# A nanobody against a transposase IS200-like domain-containing protein

The starting design was a 120-residue nanobody (VHH) that sat against a helix and neighbouring strands of its target, a transposase IS200-like domain-containing protein from Bacillota. All structures and effects on binding are a prediction model's plausible guesses, not measurements.

Target sequence: MILPKGVTGYYYAEHDMPPTIDGKQFKQHCFSIMGRNNGQVFGSLEQQIAVNFFNAEVKVFNKHMHILLNVHYPFLAFASFVDFENIDFIDEPELMKQFSPFYKVLGREELIDPLIIKEGTGKIILENDNELNSAELNQIAYWKPKSVGEVIYNFWD

Starting nanobody: QVQLVESGGGLVQPGGSLRLSCAASGFSLSDSYSSWVRQAPGEGFEWVSSIGDNGATEDGDSAKGRFTTSRDDAKNTLYLQMSNLQPEDTGVYYCATVDLDDPDFSAESWGQGTQVTVSS

Computed backbone of the complex, before any changes:
């Protein structure tokens, strides 16, 4: 995929500030789809200042998982595990189908794609296809995420 | 404090109709995702229908063609109009609501339920 400008939530110039997705609608879709599947929505990790995604914890199909939505782009993913260091992305085909009318659902294979970073004389070059701004590239140079998924769903602060 | 009070249940013959009400206080239903959920004797909960903050409704398989969910924002009340009731519709009917303005996803509220009995 092409990493779009502002996906990380970082920018220097105010005109580069990305839009924010409505968390209310995401909450409603989570309850609607879980209701349809006889699942449950639990207390979420509320979107914190240091993260760029919504996180809904759910139980469905006798499994606990997380539904993640980037706060700037309608990129939705599933994870079996989320903590402040790691996200273990998974595929849930039935839920991916049900969320796809509302969001661009990202698969595990796409999200674990390695991040290819080259550093030179104080600059980084991200060889992955991207439209990232200079503030985002500076964050990548500092945090050195390993995969595309760690850029889209980050804990940088 | 959030409260939900269901009413309108009762005993009805097969093919009959009932209108359930859920009066809400402490928050606005117009900013909420609201659902009707039922529990038959000895069974788990079954989702019946839902209504979003924009008024759009979504019906479960058991409700399609027979039940209509609506909301009166002026009265802050959720309704379930049930028609052509059958014995398998017997159970306790609950309204459940999620305040979409509350960042806590676990902030779902339930009423105490109203009994519907369909029997000849």
């Amino acid at each position: 995929m092409i990493l779009p400008k502002g996906v990380t939530g970082y920018y220097y110039a105010e005109h580069d500030m990305p839009p924010t997705i409505d968390g209310k609608q995401f909450k409603q879709h989570c309850f609607s789809i879980m209701g349809r599947n006889n699942g449950q929505v639990f207390g979420s990790l509320e979107q914190q200042i240091a993260v760029n995604f919504f996180n809904a914890e759910v139980k469905v199909f006798n499994k606990h998982m997380h539904i993640l939505l980037n706060v700037h782009y309608p990129f939705l993913a599933f994870a079996s595990f989320v903590d402040f260091e790691n996200i273990d992305f998974i595929d849930e085909p039935e839920l991916m189908k049900q969320f796809s009318p509302f969001y661009k659902v990202l698969g595990r294979e796409e999200l674990i794609d390695p991040l290819i970073i080259k550093e030179g004389t104080g600059k980084i070059i991200l060889e992955n296809d991207n439209e990232l701004n200079s503030a985002e590239l500076n964050q990548i140079a500092y945090w050195k995420p390993k995969s595309v998924g760690e850029v889209i769903y980050n804990f940088w602060d | 404090q959030v409260q939900l009070v269901e009413s309108g249940g009762g005993l009805v013959q097969p093919g009959g109709s009932l209108r359930l009400s859920c009066a809400a206080s402490g928050f606005s239903l117009s900013d909420s995702y609201s659902s009707w959920v039922r529990q038959a004797p000895g069974e788990g909960f079954e989702w019946v229908s839902s209504i979003g903050d924009n008024g759009a409704t979504e019906d479960g398989d058991s409700a399609k063609g027979r039940f209509t969910t609506s909301r009166d924002d002026a009265k802050n009340t959720l309704y379930l109009q049930m028609s052509n009731l059958q014995p398998e519709d017997t159970g306790v009917y609950y309204c459940a609501t999620v305040d979409l303005d509350d960042p806590d996803f676990s902030a779902e509220s339930w009423g105490q339920g109203t009994q519907v009995t369909v029997s000849s």

Numbering runs sequentially along each chain, without an antibody scheme. The binder's Y33 (CDR1) rested on the target's Q28, F31 and S32, while binder W47 (framework) and E58 (CDR2) met target R36. CDR3 gathered around target K24 and K27, with binder F105 reaching toward the strands.

Each step was made on the baseline, the best design up to that point. Substitutions always name binder residues.

## Step 1: F105→V

Binder F105 packed against target F26, K27, V41, G43 and A56. When it came to F105→V, predicted binding got much worse. No reliable pose emerged, and the substitution was dropped. Valine was probably too short to span this patch between helix and strands.

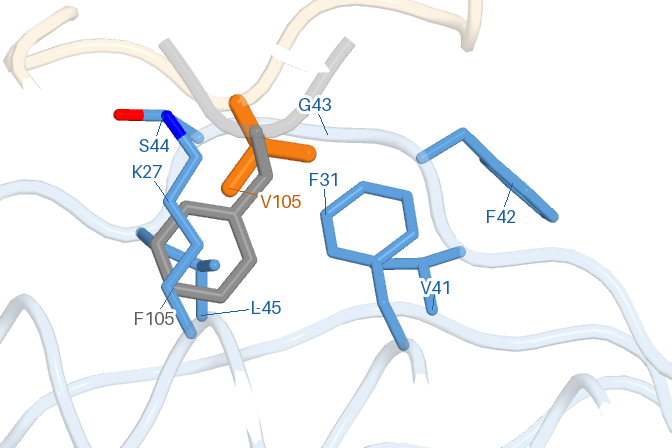
F105→V near target K27, F31 and V41 to L45, with the old side chain gray, the new one orange and target residues blue. The close-ups each come from a single predicted structure, whose polar contacts are dashed; the text follows the consensus of the predictions, so the two can differ.

## Step 2: D99→E, D101→E and D102→E

In CDR3, the backbones of D99 and D102 hydrogen-bonded to target K27, and D101 formed a salt bridge with target K24. Placed in the baseline, the three glutamates left predicted binding about where it was, and were not kept.

Those bonds all survived. Binder E101 added packing on target K24, while binder L100 lost its packing on target K27. Glutamate preserves the charge, and backbone bonds need no particular side chain, which may explain the tolerance.

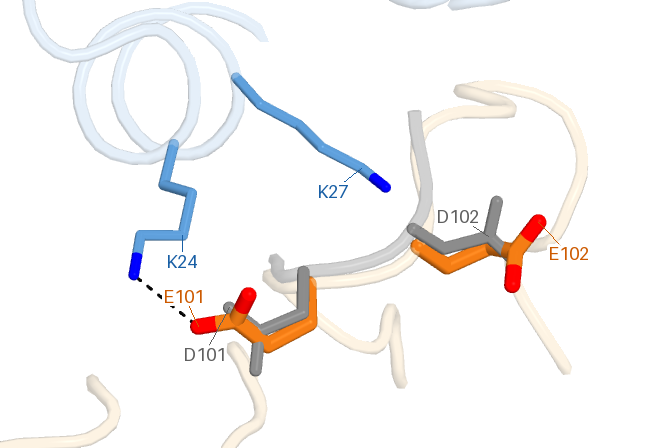
D101→E and D102→E beside target K24 and K27.

## Step 3: Y33→W, L100→F and F105→Y

Binder Y33 lay on the target helix, L100 on target K27 and Q28, and F105 on the helix-and-strand patch. One would have expected this variant to bind far more weakly than the baseline. It had no trustworthy pose and was set aside. All three side chains grew, so crowding was plausible, but this step could not single one out.

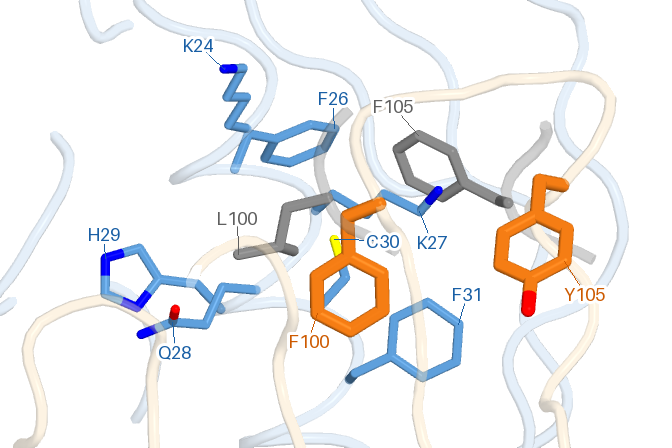
F105→Y and L100→F laid onto the earlier pose, near target K24 and F26 to F31.

## Step 4: D53→Y, F105→I and S106→R

Binder D53 (CDR2) grazed target Q28, F105 filled its patch, and S106 (CDR3) brushed target F42 and G43. Together the substitutions were expected to leave the complex about as strong, so the baseline stood.

The contacts nonetheless shifted. Binder Y53 hydrogen-bonded to target D22 and Q28 and packed on K24, Q25 and Q28. Binder I105 lay on target K27, F31 and L45, and R106 made little contact. Binder D31 gained a salt bridge to target K24, and L100 replaced D99, D102 and D104 in backbone bonding to target K27. Gains around the tyrosine may have offset losses in CDR3.

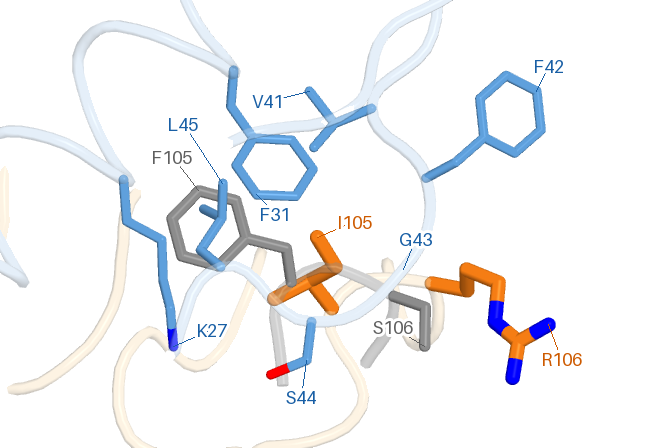
F105→I and S106→R near target K27, F31 and V41 to L45.

## Step 5: L100→F

Binder L100 rested on target K27 and Q28. With phenylalanine there, predicted binding fell sharply. The model found no dependable pose, and leucine stayed. A rigid ring probably fitted poorly so close to the helix, and this substitution could by itself have accounted for step 3.

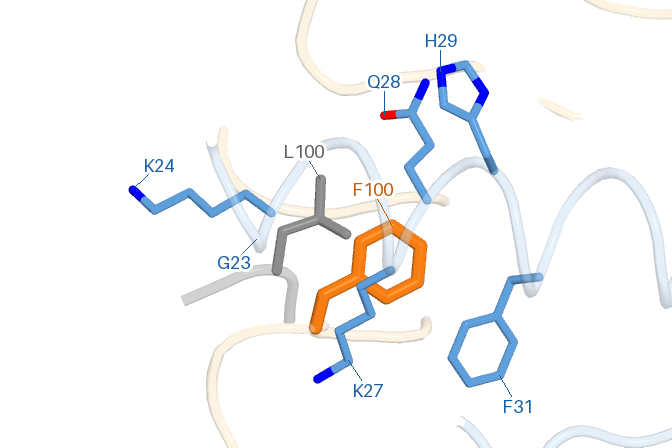
L100→F laid onto the earlier pose, near target K24, K27 and Q28.

## Step 6: D104→P

The backbone of binder D104, in CDR3, hydrogen-bonded to target K27. Placed in the baseline, D104→P shifted predicted binding unfavorably. Its pose was uncertain, and it was discarded. Step 4 had lost the same bond without a net cost, so proline's restriction of the loop's shape may have mattered more.

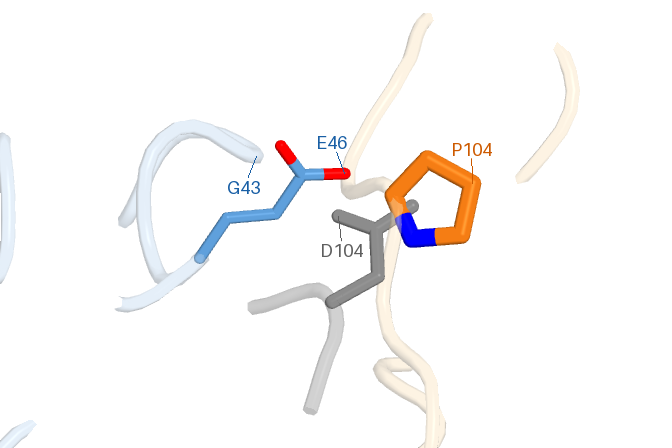
D104→P near target G43 and E46.

## Step 7: Y33→F

Binder Y33 packed on target Q28, F31 and S32. One would have expected the Y33→F variant to bind more tightly, and it became the baseline.

Phenylalanine touched the same residues, so the contacts did not explain the gain. Possibly the tyrosine hydroxyl had been shielded from water without a good hydrogen-bond partner.

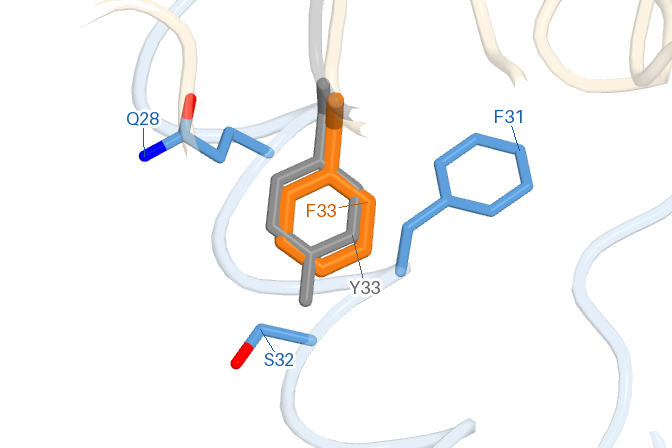
Y33→F against target Q28, F31 and S32.

## Step 8: F33→N, V98→M and F105→I

Binder F33 lay on the helix, V98 (CDR3) on target K27 and F31, and F105 now on target K27 and A56. This combination was expected to weaken the complex greatly. It gave no credible pose and was dropped. Losing both aromatic rings was a likely cause, though methionine's share could not be separated.

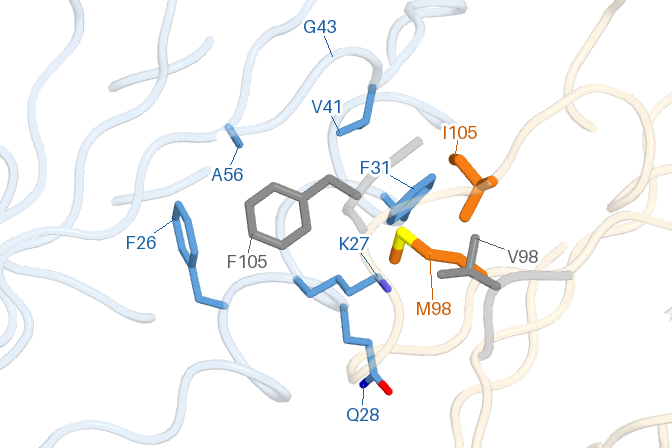
F105→I and V98→M laid onto the earlier pose, near target K27, F31, V41 and A56.

## Step 9: G52→A and F105→W

Binder G52 (CDR2) only skimmed target Q28, and F105 touched target K27 and A56. With this pair, predicted binding got better, and both were carried forward.

Binder W105 covered target F26, K27, C30, V41, G43 and A56. Binder A52 still made little contact, but neighbouring D53 gained a hydrogen bond to target Q28. The broad indole probably filled the largely nonpolar patch better, although alanine may also have helped by steadying CDR2.

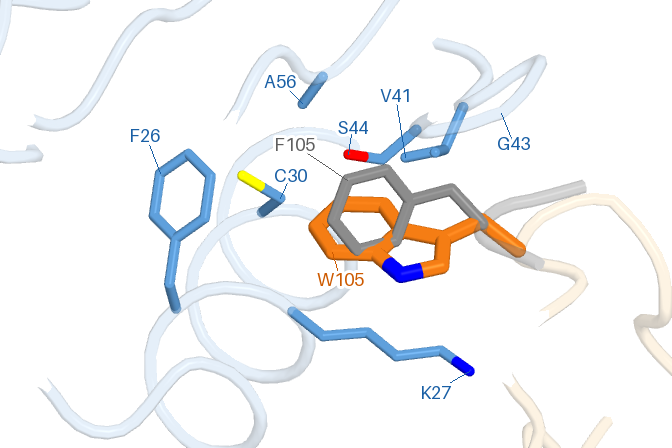
F105→W among target F26, K27, C30, V41, G43, S44 and A56.

## Step 10: F33→D

Binder F33 still packed on target Q28, F31 and S32. Placed in the baseline, F33→D shifted predicted binding strongly for the worse. No convincing pose remained, so phenylalanine stayed. A short, charged side chain presumably could not cover target F31 and would be costly to bury beside it.

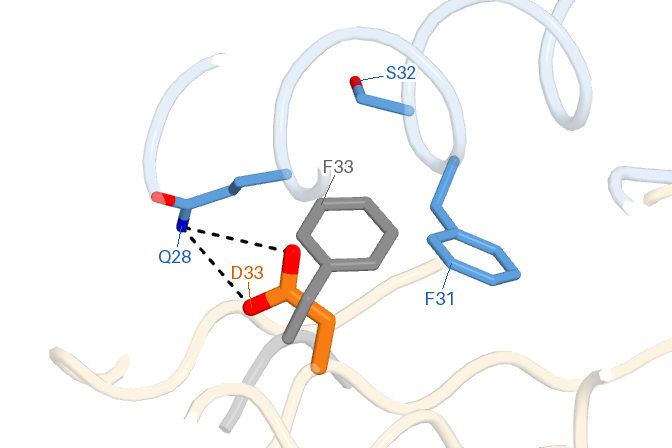
F33→D beside target Q28, F31 and S32.

## Step 11: A52→F, E58→F and S106→A

Binder A52 grazed target Q28, and S106 grazed target F42 and G43. Binder E58 hydrogen-bonded to target S32 and made packing and a salt bridge with target R36. One would have expected this variant to bind more tightly, and it became the baseline.

Binder F52 packed on target Q28, H29 and S32, F58 on target F102, and A106 on target F42. The added nonpolar contact apparently outweighed the lost polar bonds, which often contribute little when exposed to water. No one substitution could be credited.

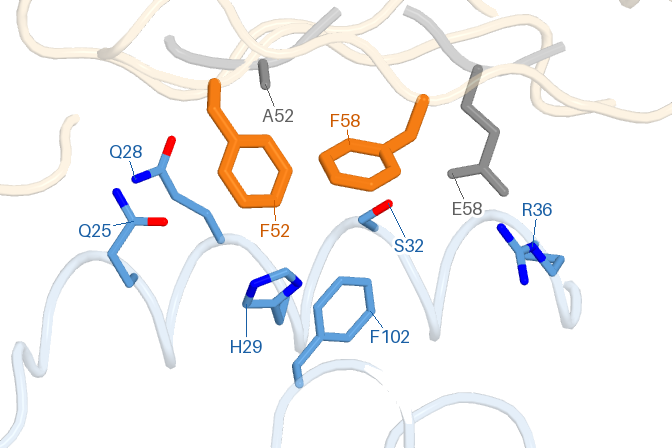
E58→F and A52→F near target Q28, H29, S32, R36 and F102.

## Step 12: S32→P, D53→G and D99→K

The binder's own S32 (CDR1) brushed target Q28, D53 hydrogen-bonded to it through both side chain and backbone, and D99's backbone bonded to target K27. These substitutions were expected to weaken the complex severely and were not kept.

The nanobody took a different pose, with P32 and G53 just reaching target Q25 and K99 lacking a steady contact. Altered loop shapes, or a positive charge near the target's lysines, could have been responsible.

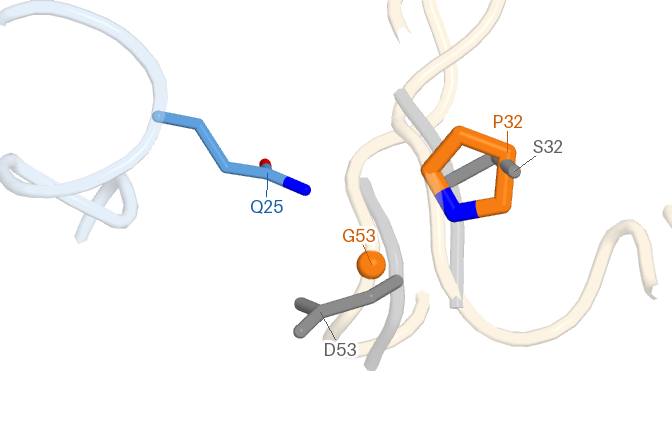
D53→G and S32→P near target Q25, with the old binder laid onto the new pose.

## Step 13: F52→L and F58→I

Binder F52 packed on target Q28, H29 and S32, and F58 on target F102. With leucine and isoleucine in their places, predicted binding got worse, and the baseline was retained.

Binder L52 kept only target Q28, I58 merely grazed target S32, and A106 lost its packing on target F42. Being hydrophobic seemed insufficient; the reach of one or both rings probably mattered.

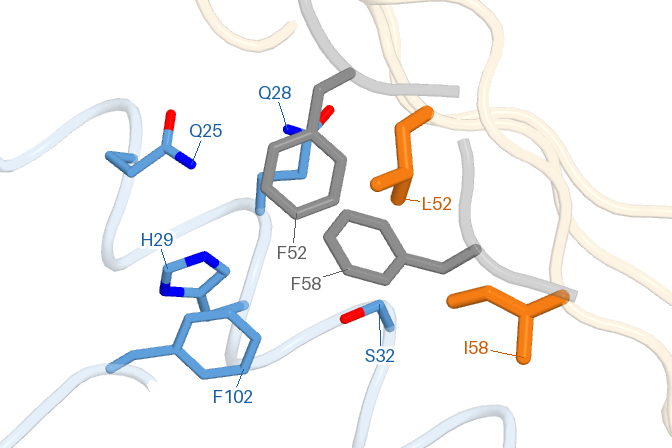
F52→L and F58→I near target Q28, H29, S32 and F102.

## Step 14: F33→Y, V98→A and W105→P

Binder F33 sat on the helix, V98 on target F31, and W105 on target F26, K27, V41, G43, S44 and A56. Placed in the baseline, these substitutions cut predicted binding drastically. The variant had no reliable pose and was discarded. Replacing the broad indole with proline was the likeliest cause, though it was not tested alone.

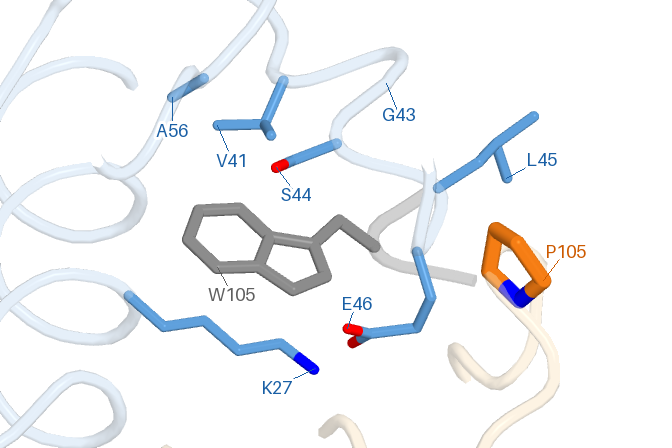
W105→P laid onto the earlier pose, near target K27, V41, G43 and A56.

## Step 15: F33→R, D53→H and P103→Y

Binder F33 and D53 both engaged target Q28, while P103 (CDR3) packed on target E46. One would have expected this variant to bind far more weakly, and the baseline stood.

The pose changed. Binder R33 hydrogen-bonded to target Q25, Y103 and the backbone of F102, while the binder's H53 and Y103 held no steady contact. Arginine may have been unsuited to the site beside target F31, but the other substitutions also removed contacts.

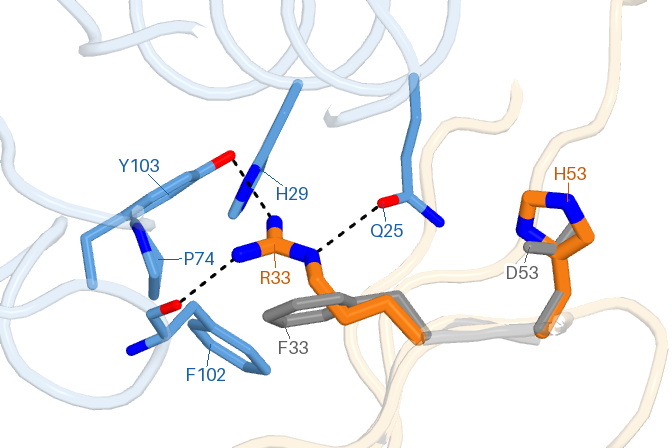
F33→R and D53→H near target Q25, F102 and Y103, with the old binder laid onto the new pose.

## Step 16: F52→G and W105→F

Binder F52 lay on target Q28, H29 and S32, and W105 spanned the helix-and-strand patch. The pair was expected to weaken the complex greatly and was dropped.

Binder G52 hardly reached target Q28, and F105 kept target F26, K27, V41 and A56 but not G43 or S44. Binder D53 lost its side-chain bond to target Q28, and F58 moved from target F102 to S32. Shrinking both side chains probably loosened two parts of the interface at once.

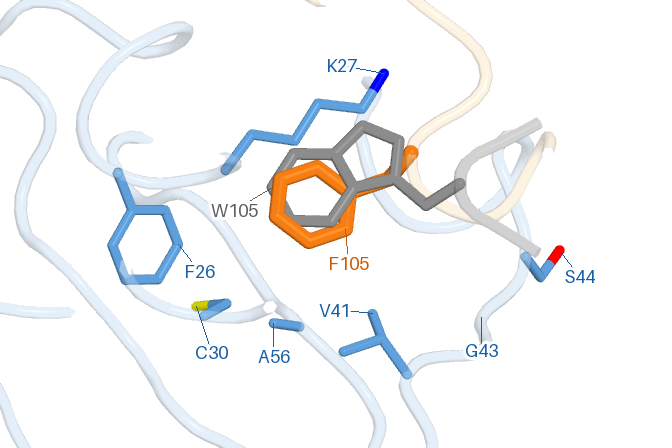
W105→F among target F26, K27, C30, V41, G43, S44 and A56.

## Step 17: F33→Y and W105→F

Binder F33 covered target Q28, F31 and S32, and W105 its usual patch. With both starting residues restored, predicted binding got worse, so the baseline was kept.

In a different pose, binder Y33 packed on target F102 and Y103 and hydrogen-bonded to the former's backbone, while F105 had no steady contact. This agreed with steps 7 and 9, though the contacts did not explain why residues that had suited the starting pose now accompanied another.

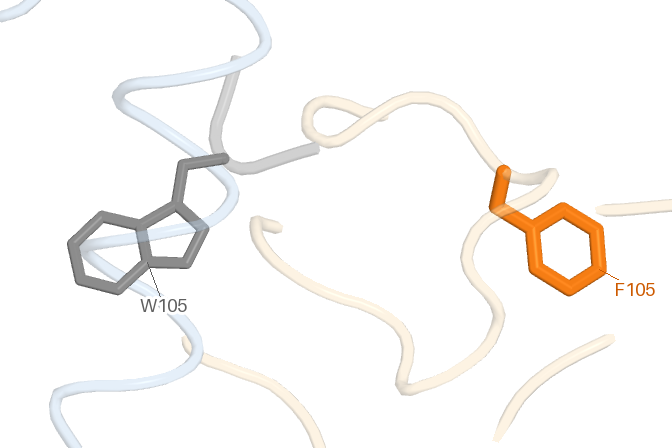
W105→F with the old binder laid onto the new pose, and no target residue close enough to draw.

## The resulting design

The best design came from step 11 and carried Y33→F, G52→F (by way of alanine), E58→F, F105→W and S106→A. It was predicted to bind far better than the start, with a confidently modelled interface.

Final nanobody: QVQLVESGGGLVQPGGSLRLSCAASGFSLSDSFSSWVRQAPGEGFEWVSSIFDNGATFDGDSAKGRFTTSRDDAKNTLYLQMSNLQPEDTGVYYCATVDLDDPDWAAESWGQGTQVTVSS

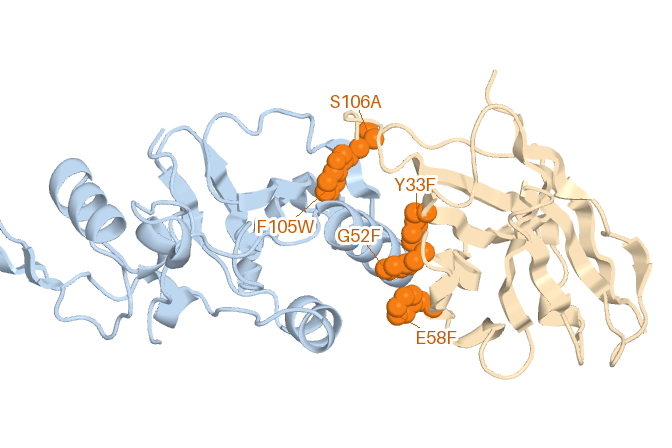
The whole final complex, with the target pale blue, the binder pale orange and side chains that differ from the start as orange spheres.

## What this target wants from a binder

The predictions favored aromatic side chains along the helix and beside the strands. The clearest case was phenylalanine at binder position 33, over target Q28, F31 and S32. They also favored tryptophan at 105, between target F26 and K27 and the strands, and phenylalanines at 52 and 58, against the helix and target F102. Those three, like alanine at 106, arrived only in combinations, so their individual worth was less certain.

Around them, the favored design kept binder W47 on target G35 and R36, D53 bonded to target Q28, and V98 on target F31. Its CDR3 offered leucine at 100, an acidic side chain at 101 for target K24, and backbone bonds to target K27.

The predictions argued against aspartate at 33, valine at 105, phenylalanine at 100 and proline at 104, each of which fared worse on its own. Variants that shrank two of the aromatic side chains together also lost ground.